Mutating an antibody Fv against an ABM domain protein

The target is an ABM domain-containing protein from Alphaproteobacteria: MSRKPVVRMAELEIDPDTLETYRALLTEEIEASLALEDGVLSLSAVSIRDNPNRIRILEVYADQEAYEAHLRTPHFLKYKNQTAHMVTSLTLIEVDPIAMRAKP

The starting Fv is: VH: EVQLVQSGAEVKKPGSSVKVSCKASGGDFSIYEISWVRQAPGQGLEWMGGITPILGTANYAQKFQGRVTITADESTSTAYMELSSLRSEDTAVYYCAREYIDDIGFESWGQGTLVTVSS VL: NFMLTQPHSVSESPGKTVTISCTRSSGSISSSNVYWYQQRPGSAPTTVIYRNSNRPSGVPDRFSGSIDSSSNSASLTISGLKTEDEADYYCQSADRSRQRAVFGGGTKLTVL

Structure prediction before any mutation:
Amino acid sequence: MSRKPVVRMAELEIDPDTLETYRALLTEEIEASLALEDGVLSLSAVSIRDNPNRIRILEVYADQEAYEAHLRTPHFLKYKNQTAHMVTSLTLIEVDPIAMRAKP
Amino acid sequence: EVQLVQSGAEVKKPGSSVKVSCKASGGDFSIYEISWVRQAPGQGLEWMGGITPILGTANYAQKFQGRVTITADESTSTAYMELSSLRSEDTAVYYCAREYIDDIGFESWGQGTLVTVSS
Amino acid sequence: NFMLTQPHSVSESPGKTVTISCTRSSGSISSSNVYWYQQRPGSAPTTVIYRNSNRPSGVPDRFSGSIDSSSNSASLTISGLKTEDEADYYCQSADRSRQRAVFGGGTKLTVL
Repeated sequence: MSRKPVVRMAELEIDPDTLETYRALLTEEIEASLALEDGVLSLSAVSIRDNPNRIRILEVYADQEAYEAHLRTPHFLKYKNQTAHMVTSLTLIEVDPIAMRAKP
Repeated sequence: EVQLVQSGAEVKKPGSSVKVSCKASGGDFSIYEISWVRQAPGQGLEWMGGITPILGTANYAQKFQGRVTITADESTSTAYMELSSLRSEDTAVYYCAREYIDDIGFESWGQGTLVTVSS
Repeated sequence: NFMLTQPHSVSESPGKTVTISCTRSSGSISSSNVYWYQQRPGSAPTTVIYRNSNRPSGVPDRFSGSIDSSSNSASLTISGLKTEDEADYYCQSADRSRQRAVFGGGTKLTVL
């Protein structure tokens, strides 16, 4: 019986004064997570066209254990600590996957 | 399933301190924030502060800054809240609560600890 | 700083539907997830709605949560009211920039 992936959707708004710093930290975190953690299957972050401080992130982890391991990594903790005050809005949306595909 | 078990009721005199413990079982301790919320008799819920053990720093409501200290001991999976310079107005039930991961909202609540401050 | 305002009390008959409002005083209700807690007399709170509209395991589907951005409010709706639903209900949101929780004042639900 296969493990159930953890899929998370986050909607964020970032303080405009810190947006470029936030984007750099987010990019660093995403790149480190995919490079270093086999259990992080996908991290995709986009901004809303014409509203660059509005960000949407779709996160896919192999299972709950992989998600919890991610939260202990130095690269996640750096991101969390350094961006906490830059995030003016955050809502987490519970989602059920319909289809999730990516080419190798 | 996480369970939060708190220390027993306490009767204290004005000017003293109280330290309430909250032992977590079932699940990881280090990555979840444990918050402290109090409720005076007949009153609503009031957030006091919280700590995420792996991050090592506590956040406090401004009302309690300087009087409350929140700590966590990873080796025993126990969080602590210490409130000093107690007054009669501090008489309340003190709850610990564990947040949903990476969010500010509570999944599980301890049973509560009654602290009575009387002369 | 912001406040969450709830009605002090609401009442309704068994089998009917009640809605409890939670209005944010400043800033957007959509800037953080909203949670709802049930507290029966003499007991610790329990979570009945998490992240705006989701139910924890064991919470009946007659409990639902919603957000209304136009009125800057959240709502807890309980359909098919039962006498065991009589409790205090609290909404909770967060001030993300200050990493702190904010509770509503609470609503006493009476089932007549």

The heavy chain sits mostly on a helical patch of the target around Glu68, Leu71, Arg72 and Lys80. The light chain follows the target strand from Thr88 to Leu92 and reaches the loop residue Glu94. Antibody residues are marked heavy or light throughout, unmarked ones are the target's, and numbering is sequential along each chain. All structures and outcomes here are computed predictions, with no assay behind them.

Round 1 pairs heavy Asp28Tyr with heavy Asp103Trp. The first aspartate, in CDR-H1, forms a salt bridge with Arg72 near the like-charged Glu68; the second, in CDR-H3, rests on Leu92. Computed binding goes down sharply. No reliable pose emerges, so crowding by the aromatic rings is only a guess.

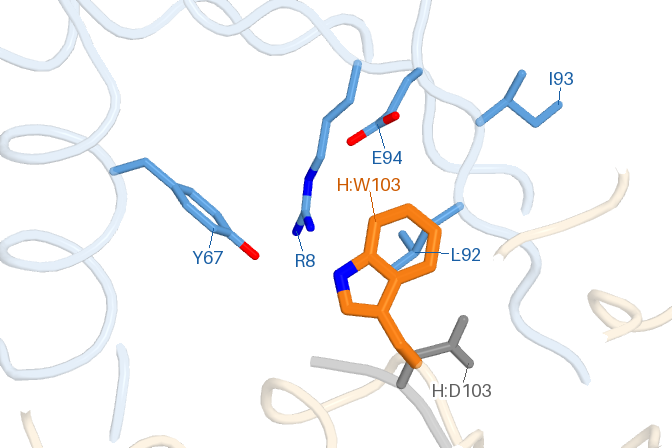
Heavy Asp103Trp, with the old side chain gray, the new one orange, and target residues including Arg8, Tyr67 and Leu92 blue. The close-ups each come from a single predicted structure, whose polar contacts are dashed; the description keeps to bonds found in a majority of the models.

Round 2 tries heavy Asp28Pro at that salt bridge, plus light Ser97Thr in CDR-L3, where the serine grazes Val87. Computed binding holds about level, and the starting design stays. Proline lies against Glu68 and threonine against Thr88, perhaps offsetting the lost bridge.

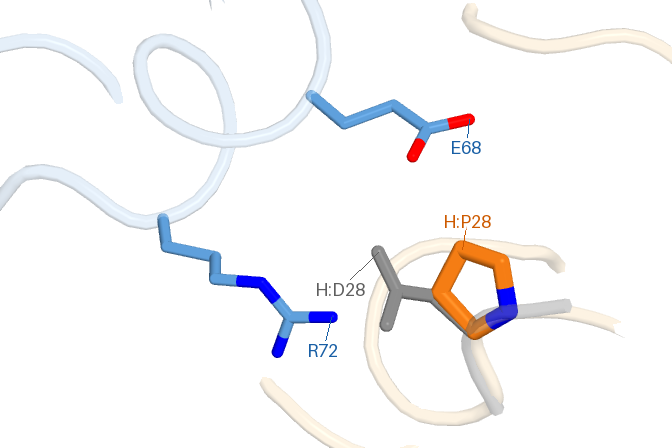
Heavy Asp28Pro beside target Glu68 and Arg72.

Round 3 combines heavy Ile31Arg and heavy Asp103Asn. The CDR-H1 isoleucine nestles among Glu68, Leu71 and Arg72, while the aspartate touches Leu92. The result is a large drop in computed binding, without a dependable pose. A positive charge may suit that spot beside Arg72 poorly, but either mutation could be responsible.

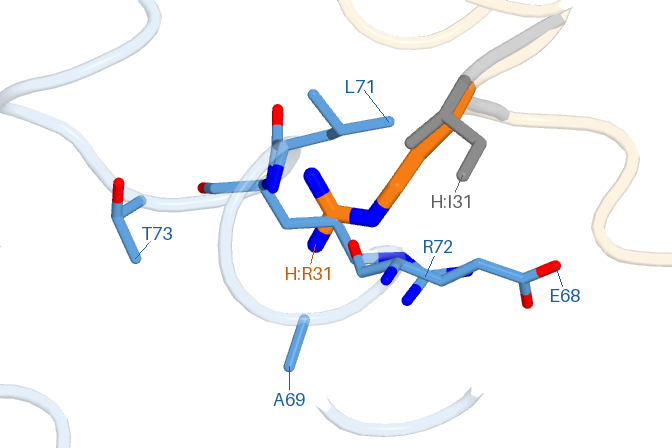
Heavy Ile31Arg laid onto the earlier pose, near target Glu68, Leu71 and Arg72.

Round 4 makes light Arg51Lys in CDR-L2. The arginine lies on Leu92 and forms a salt bridge with Glu94, close to the positive Arg8. Computed binding goes far down. Lysine keeps the bridge but loses Leu92, suggesting that arginine's broad, flat end supplies packing that charge alone cannot replace.

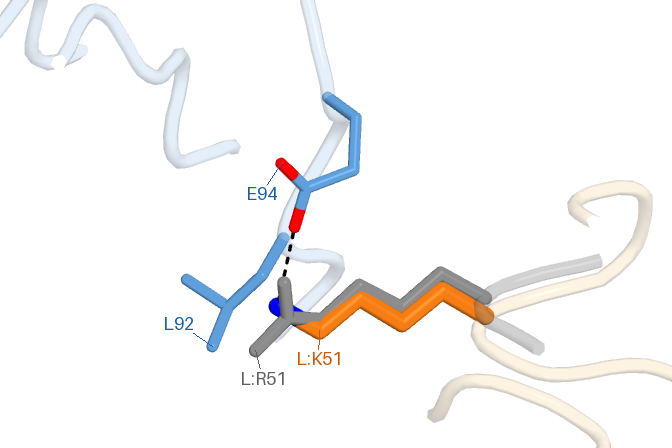
Light Arg51Lys with target Leu92 and Glu94.

Round 5 brings light Arg96Tyr to CDR-L3, where arginine touches Leu90 near the like-charged Lys80. Computed binding goes up, making this the running best. Tyrosine keeps the Leu90 contact, so the likely benefit is similar packing without the repulsion.

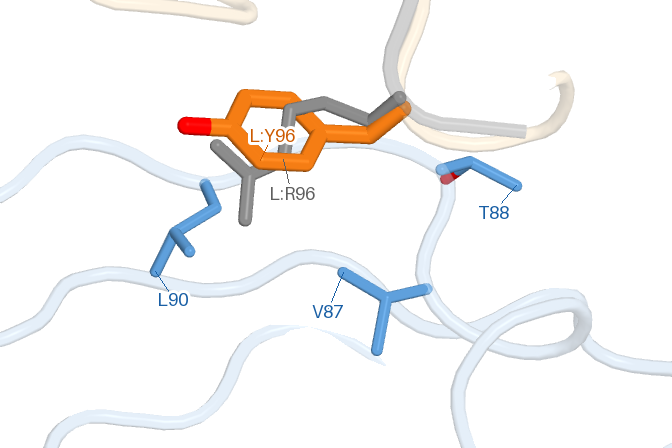
Light Arg96Tyr with target Val87, Thr88 and Leu90.

Round 6 tests heavy Leu55Trp and light Ser31Met. The CDR-H2 leucine contacts Leu77 and Lys80, and the CDR-L1 serine hydrogen-bonds through its backbone to Ser89 and Leu90. Against the running best, computed binding goes down. Tryptophan trades Leu77 for packing and a hydrogen bond at Asn81, while methionine keeps the backbone bonds and leans on Ser89. Losing the hydrophobic Leu77 contact may outweigh those additions.

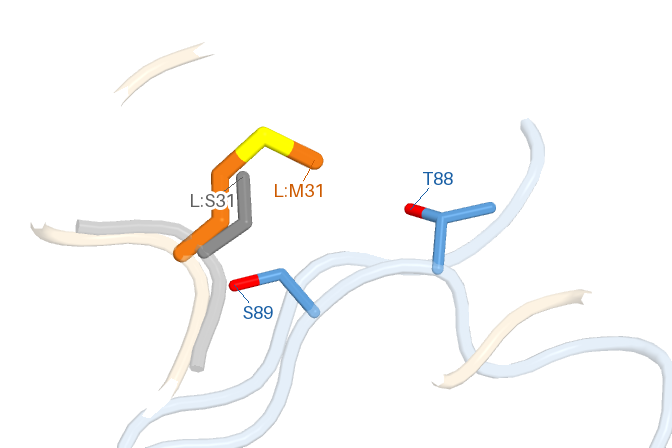
Light Ser31Met beside target Thr88 and Ser89.

Round 7 is light Asn33His, in CDR-L1. Asparagine sits against Thr91 and hydrogen-bonds to the Leu92 backbone. Computed binding falls steeply. Histidine preserves both interactions and adds packing on Leu92, but heavy Asp102 loses a salt bridge to Arg8, heavy Asp103 leaves Leu92, and light Ser30 loses its backbone hydrogen bond to Thr91. The larger ring probably shifts the surrounding interface.

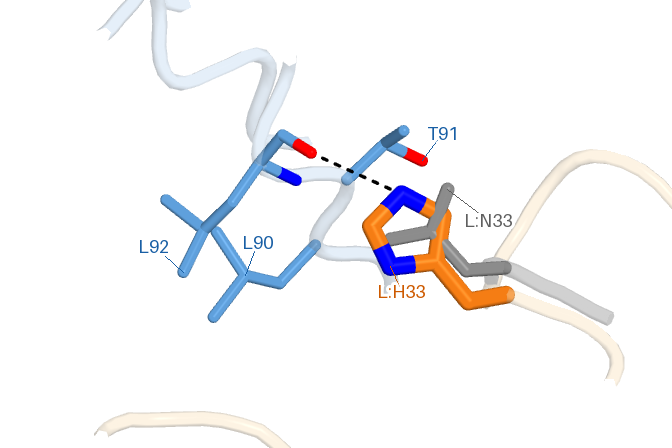
Light Asn33His with target Leu90, Thr91 and Leu92.

Round 8 changes CDR-H3 with heavy Ile101Trp and heavy Asp102Thr. Isoleucine covers Tyr67 and Leu71, and aspartate bridges Arg8 and Lys80. The pair sends computed binding down. Tryptophan now contacts Arg8, Gln64 and Tyr67, leaving Leu71 to threonine. The lost salt bridges are a plausible cost, though the added bulk may also matter.

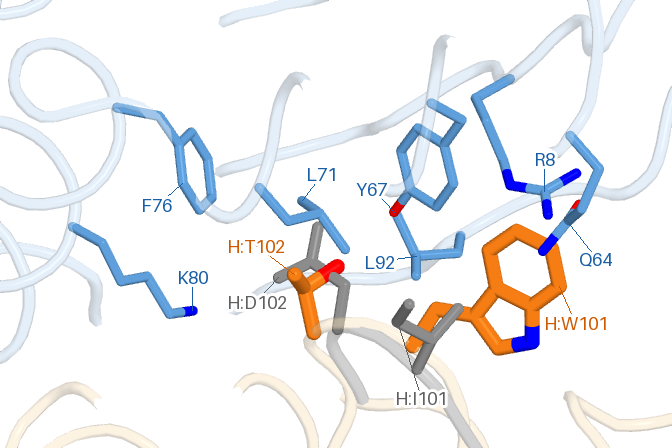
Heavy Ile101Trp and Asp102Thr amid target residues including Arg8, Tyr67, Leu71 and Lys80.

Round 9 joins light Ser30Thr to light Asn33Asp. The serine's backbone bonds to Thr91, and the asparagine holds Thr91 and Leu92. Computed binding comes out lower. Threonine only brushes Ser89 and Thr91, while aspartate retains the asparagine's contacts. Either the missing hydrogen bond or a new charge against the strand could explain it.

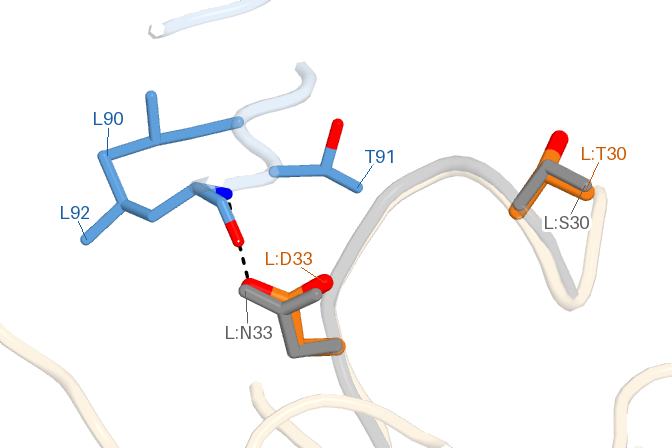
Light Ser30Thr and Asn33Asp with target Leu90, Thr91 and Leu92.

Round 10 tries light Arg51His, replacing the arginine that spans Leu92 and Glu94. Computed binding goes down, though less than with lysine. Histidine stays on Leu92 and exchanges the Glu94 salt bridge for a hydrogen bond, while light Tyr96 picks up Thr88. The position seems to need both packing and charge.

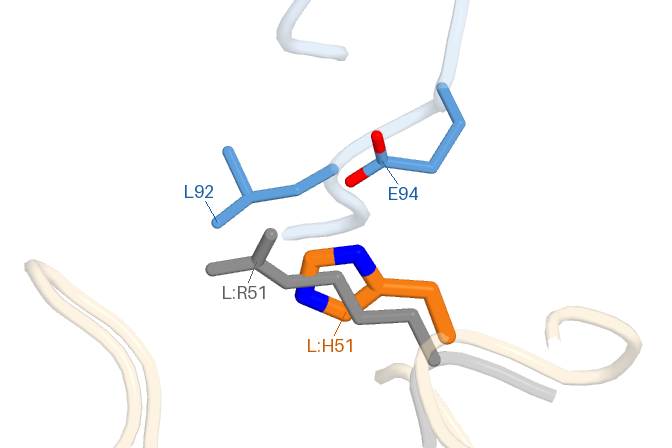
Light Arg51His with target Leu92 and Glu94.

Round 11 makes heavy Asp28Leu and light Arg51Gln, at residues that form salt bridges with Arg72 and Glu94 respectively. A large fall in computed binding follows. Leucine rests on Glu68, and glutamine hardly reaches Leu92 or Glu94. Since the heavy-chain bridge is lost in round 2 with little net effect, glutamine is the likelier cause.

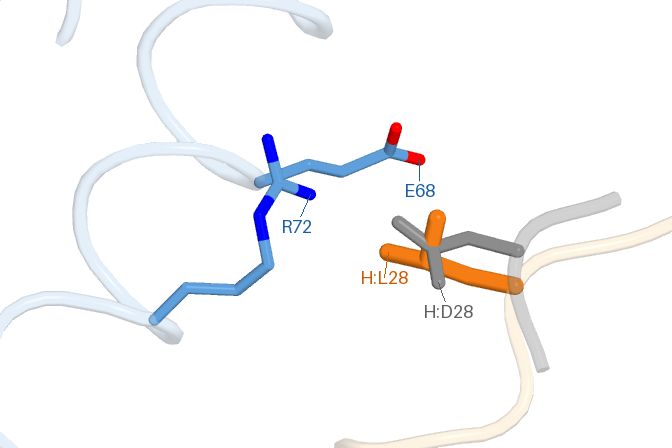
Heavy Asp28Leu beside target Glu68 and Arg72.

Round 12 pairs light Asn33Ile with light Gln99Val. The asparagine bonds to the Leu92 backbone, whereas the CDR-L3 glutamine just skims Ala84. Computed binding drops a long way, and the pose is uncertain. Isoleucine's side chain cannot make that hydrogen bond, which may contribute.

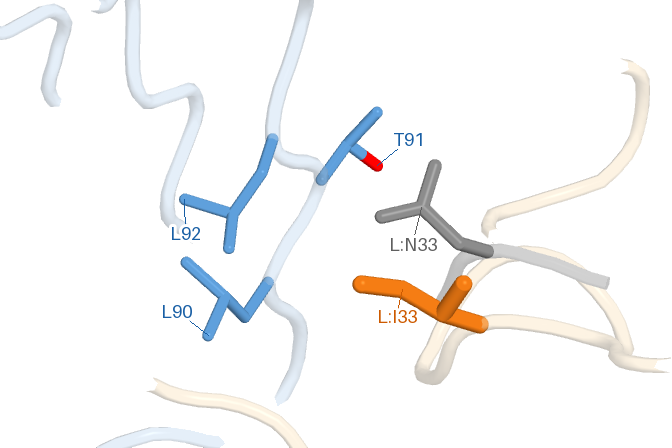
Light Asn33Ile with target Leu90, Thr91 and Leu92.

Round 13 combines light Ser30Thr with light Ala101Ile. The serine has its backbone bond to Thr91, and the CDR-L3 alanine has no lasting target contact. Computed binding rises, and both mutations join the running best. Threonine again only brushes the strand and isoleucine stays off the target, but heavy Ile101 gains Glu68 and light Tyr96 gains Thr88 and Ser89. The loops may settle differently, though neither mutation can be credited alone.

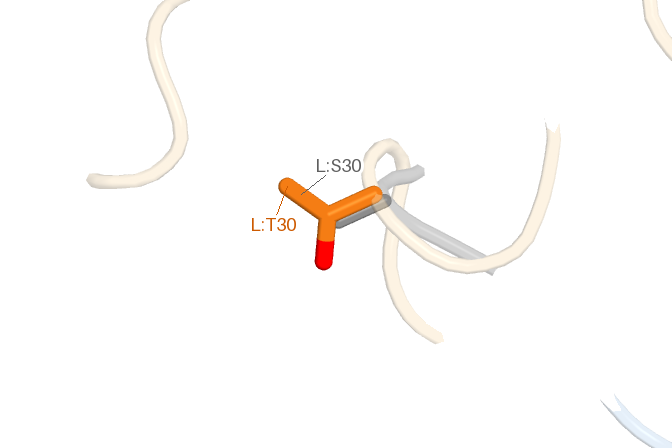
Light Ser30Thr, with no target residue close enough to draw.

Round 14 tests light Ser32Tyr and light Tyr96Leu. The serine is at the fringe of Leu90 and Thr91, while the existing tyrosine lies along Val87 through Leu90. Computed binding goes down heavily. The new tyrosine hydrogen-bonds to the Thr88 backbone and covers Ser89 and Leu90, but leucine scarcely reaches Val87 and Leu90, and heavy Leu55 loses Lys80. Giving up the broad CDR-L3 ring contact probably costs more than the new ring returns.

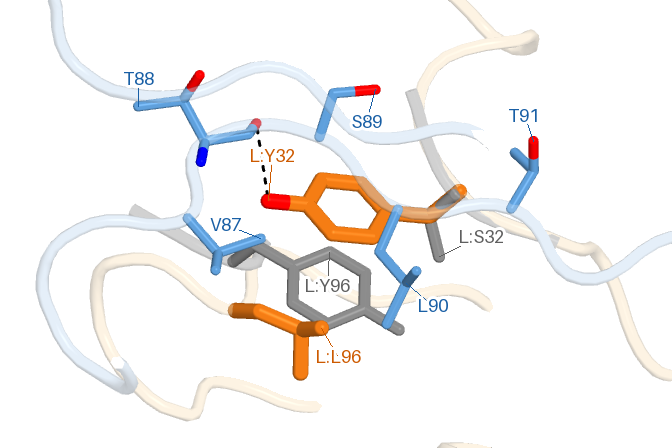
Light Ser32Tyr and Tyr96Leu along target Val87 through Thr91.

Round 15 is light Asn54Lys, in CDR-L2, where asparagine sits against Glu94. This takes computed binding far down. Despite its complementary charge, lysine makes only glancing contact with Glu94 and no salt bridge. The shorter amide apparently fits the space better.

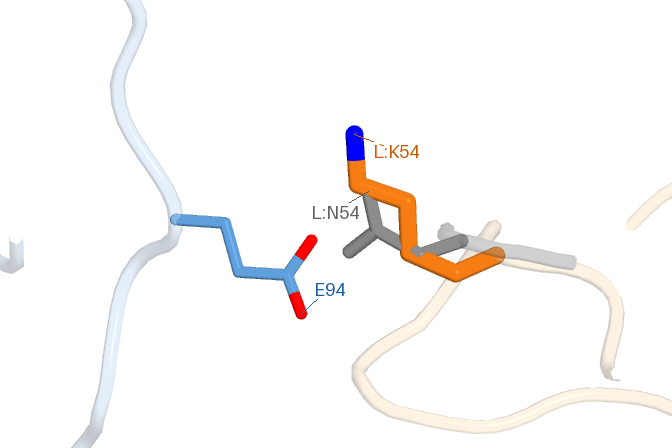
Light Asn54Lys beside target Glu94.

Round 16 brings heavy Ser30Arg and light Arg100Glu. The CDR-H1 serine grazes Arg72, and the CDR-L3 arginine makes no consistent target contact. Computed binding goes up, so both are carried forward. The new arginine sits near the like-charged Arg72 and the glutamate stays off the target, so the contacts do not explain the gain.

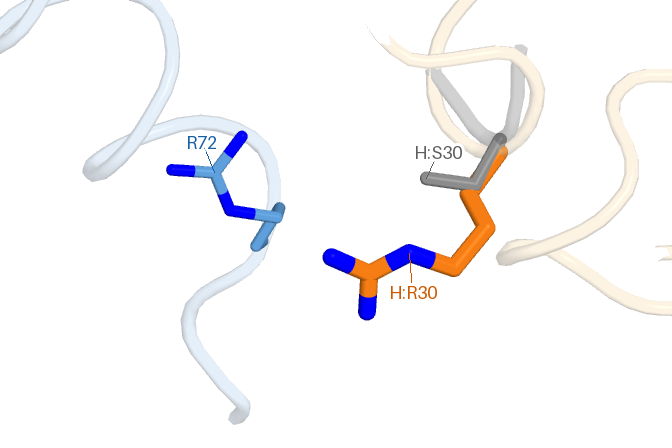
Heavy Ser30Arg beside target Arg72.

Round 17 tries heavy Ile31Tyr and light Asn33Val, replacing the isoleucine among Glu68, Leu71 and Arg72 and the asparagine on Thr91 and Leu92. Computed binding falls sharply, with no trustworthy pose. Extra bulk at the helix and a lost hydrogen bond at the strand are both possible causes.

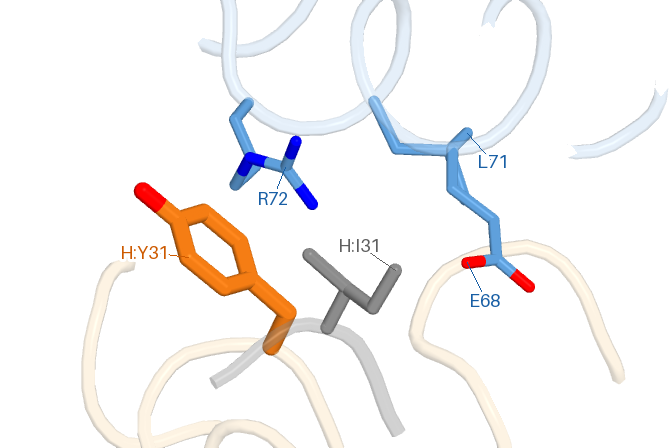
Heavy Ile31Tyr with target Glu68, Leu71 and Arg72.

The overall best comes from round 16 and carries heavy Ser30Arg with light Ser30Thr, light Arg96Tyr, light Arg100Glu and light Ala101Ile. Its computed binding is far above the start, and its interface is confidently predicted.

Its sequence is: VH: EVQLVQSGAEVKKPGSSVKVSCKASGGDFRIYEISWVRQAPGQGLEWMGGITPILGTANYAQKFQGRVTITADESTSTAYMELSSLRSEDTAVYYCAREYIDDIGFESWGQGTLVTVSS VL: NFMLTQPHSVSESPGKTVTISCTRSSGSITSSNVYWYQQRPGSAPTTVIYRNSNRPSGVPDRFSGSIDSSSNSASLTISGLKTEDEADYYCQSADYSRQEIVFGGGTKLTVL

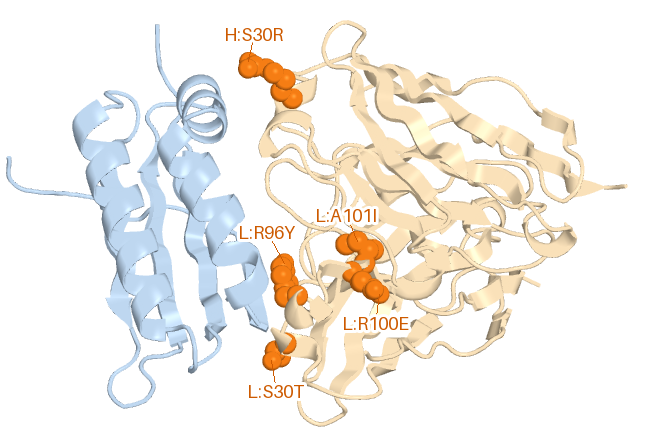
The whole final complex, target pale blue and binder pale orange, with side chains that differ from the start as orange spheres.

Along the target strand, the predictions favor backbone hydrogen bonds from light Ser31, a small neutral amide at light 33, and an uncharged aromatic at light 96 lying across Val87 to Leu90. Around Leu92 and Glu94 they favor arginine at light 51, for packing and charge together, with asparagine at light 54.

On the helical patch the evidence comes from paired mutations and is less certain. It favors aliphatic side chains at heavy 31, 55 and 101, and aspartate at heavy 102 between Arg8 and Lys80. Changes at the fringe can also raise computed binding without an obvious direct contact. The modelled results argue against putting large aromatics at those heavy-chain packing positions, replacing light Asn33, or assuming that any positive side chain near Glu94 will do.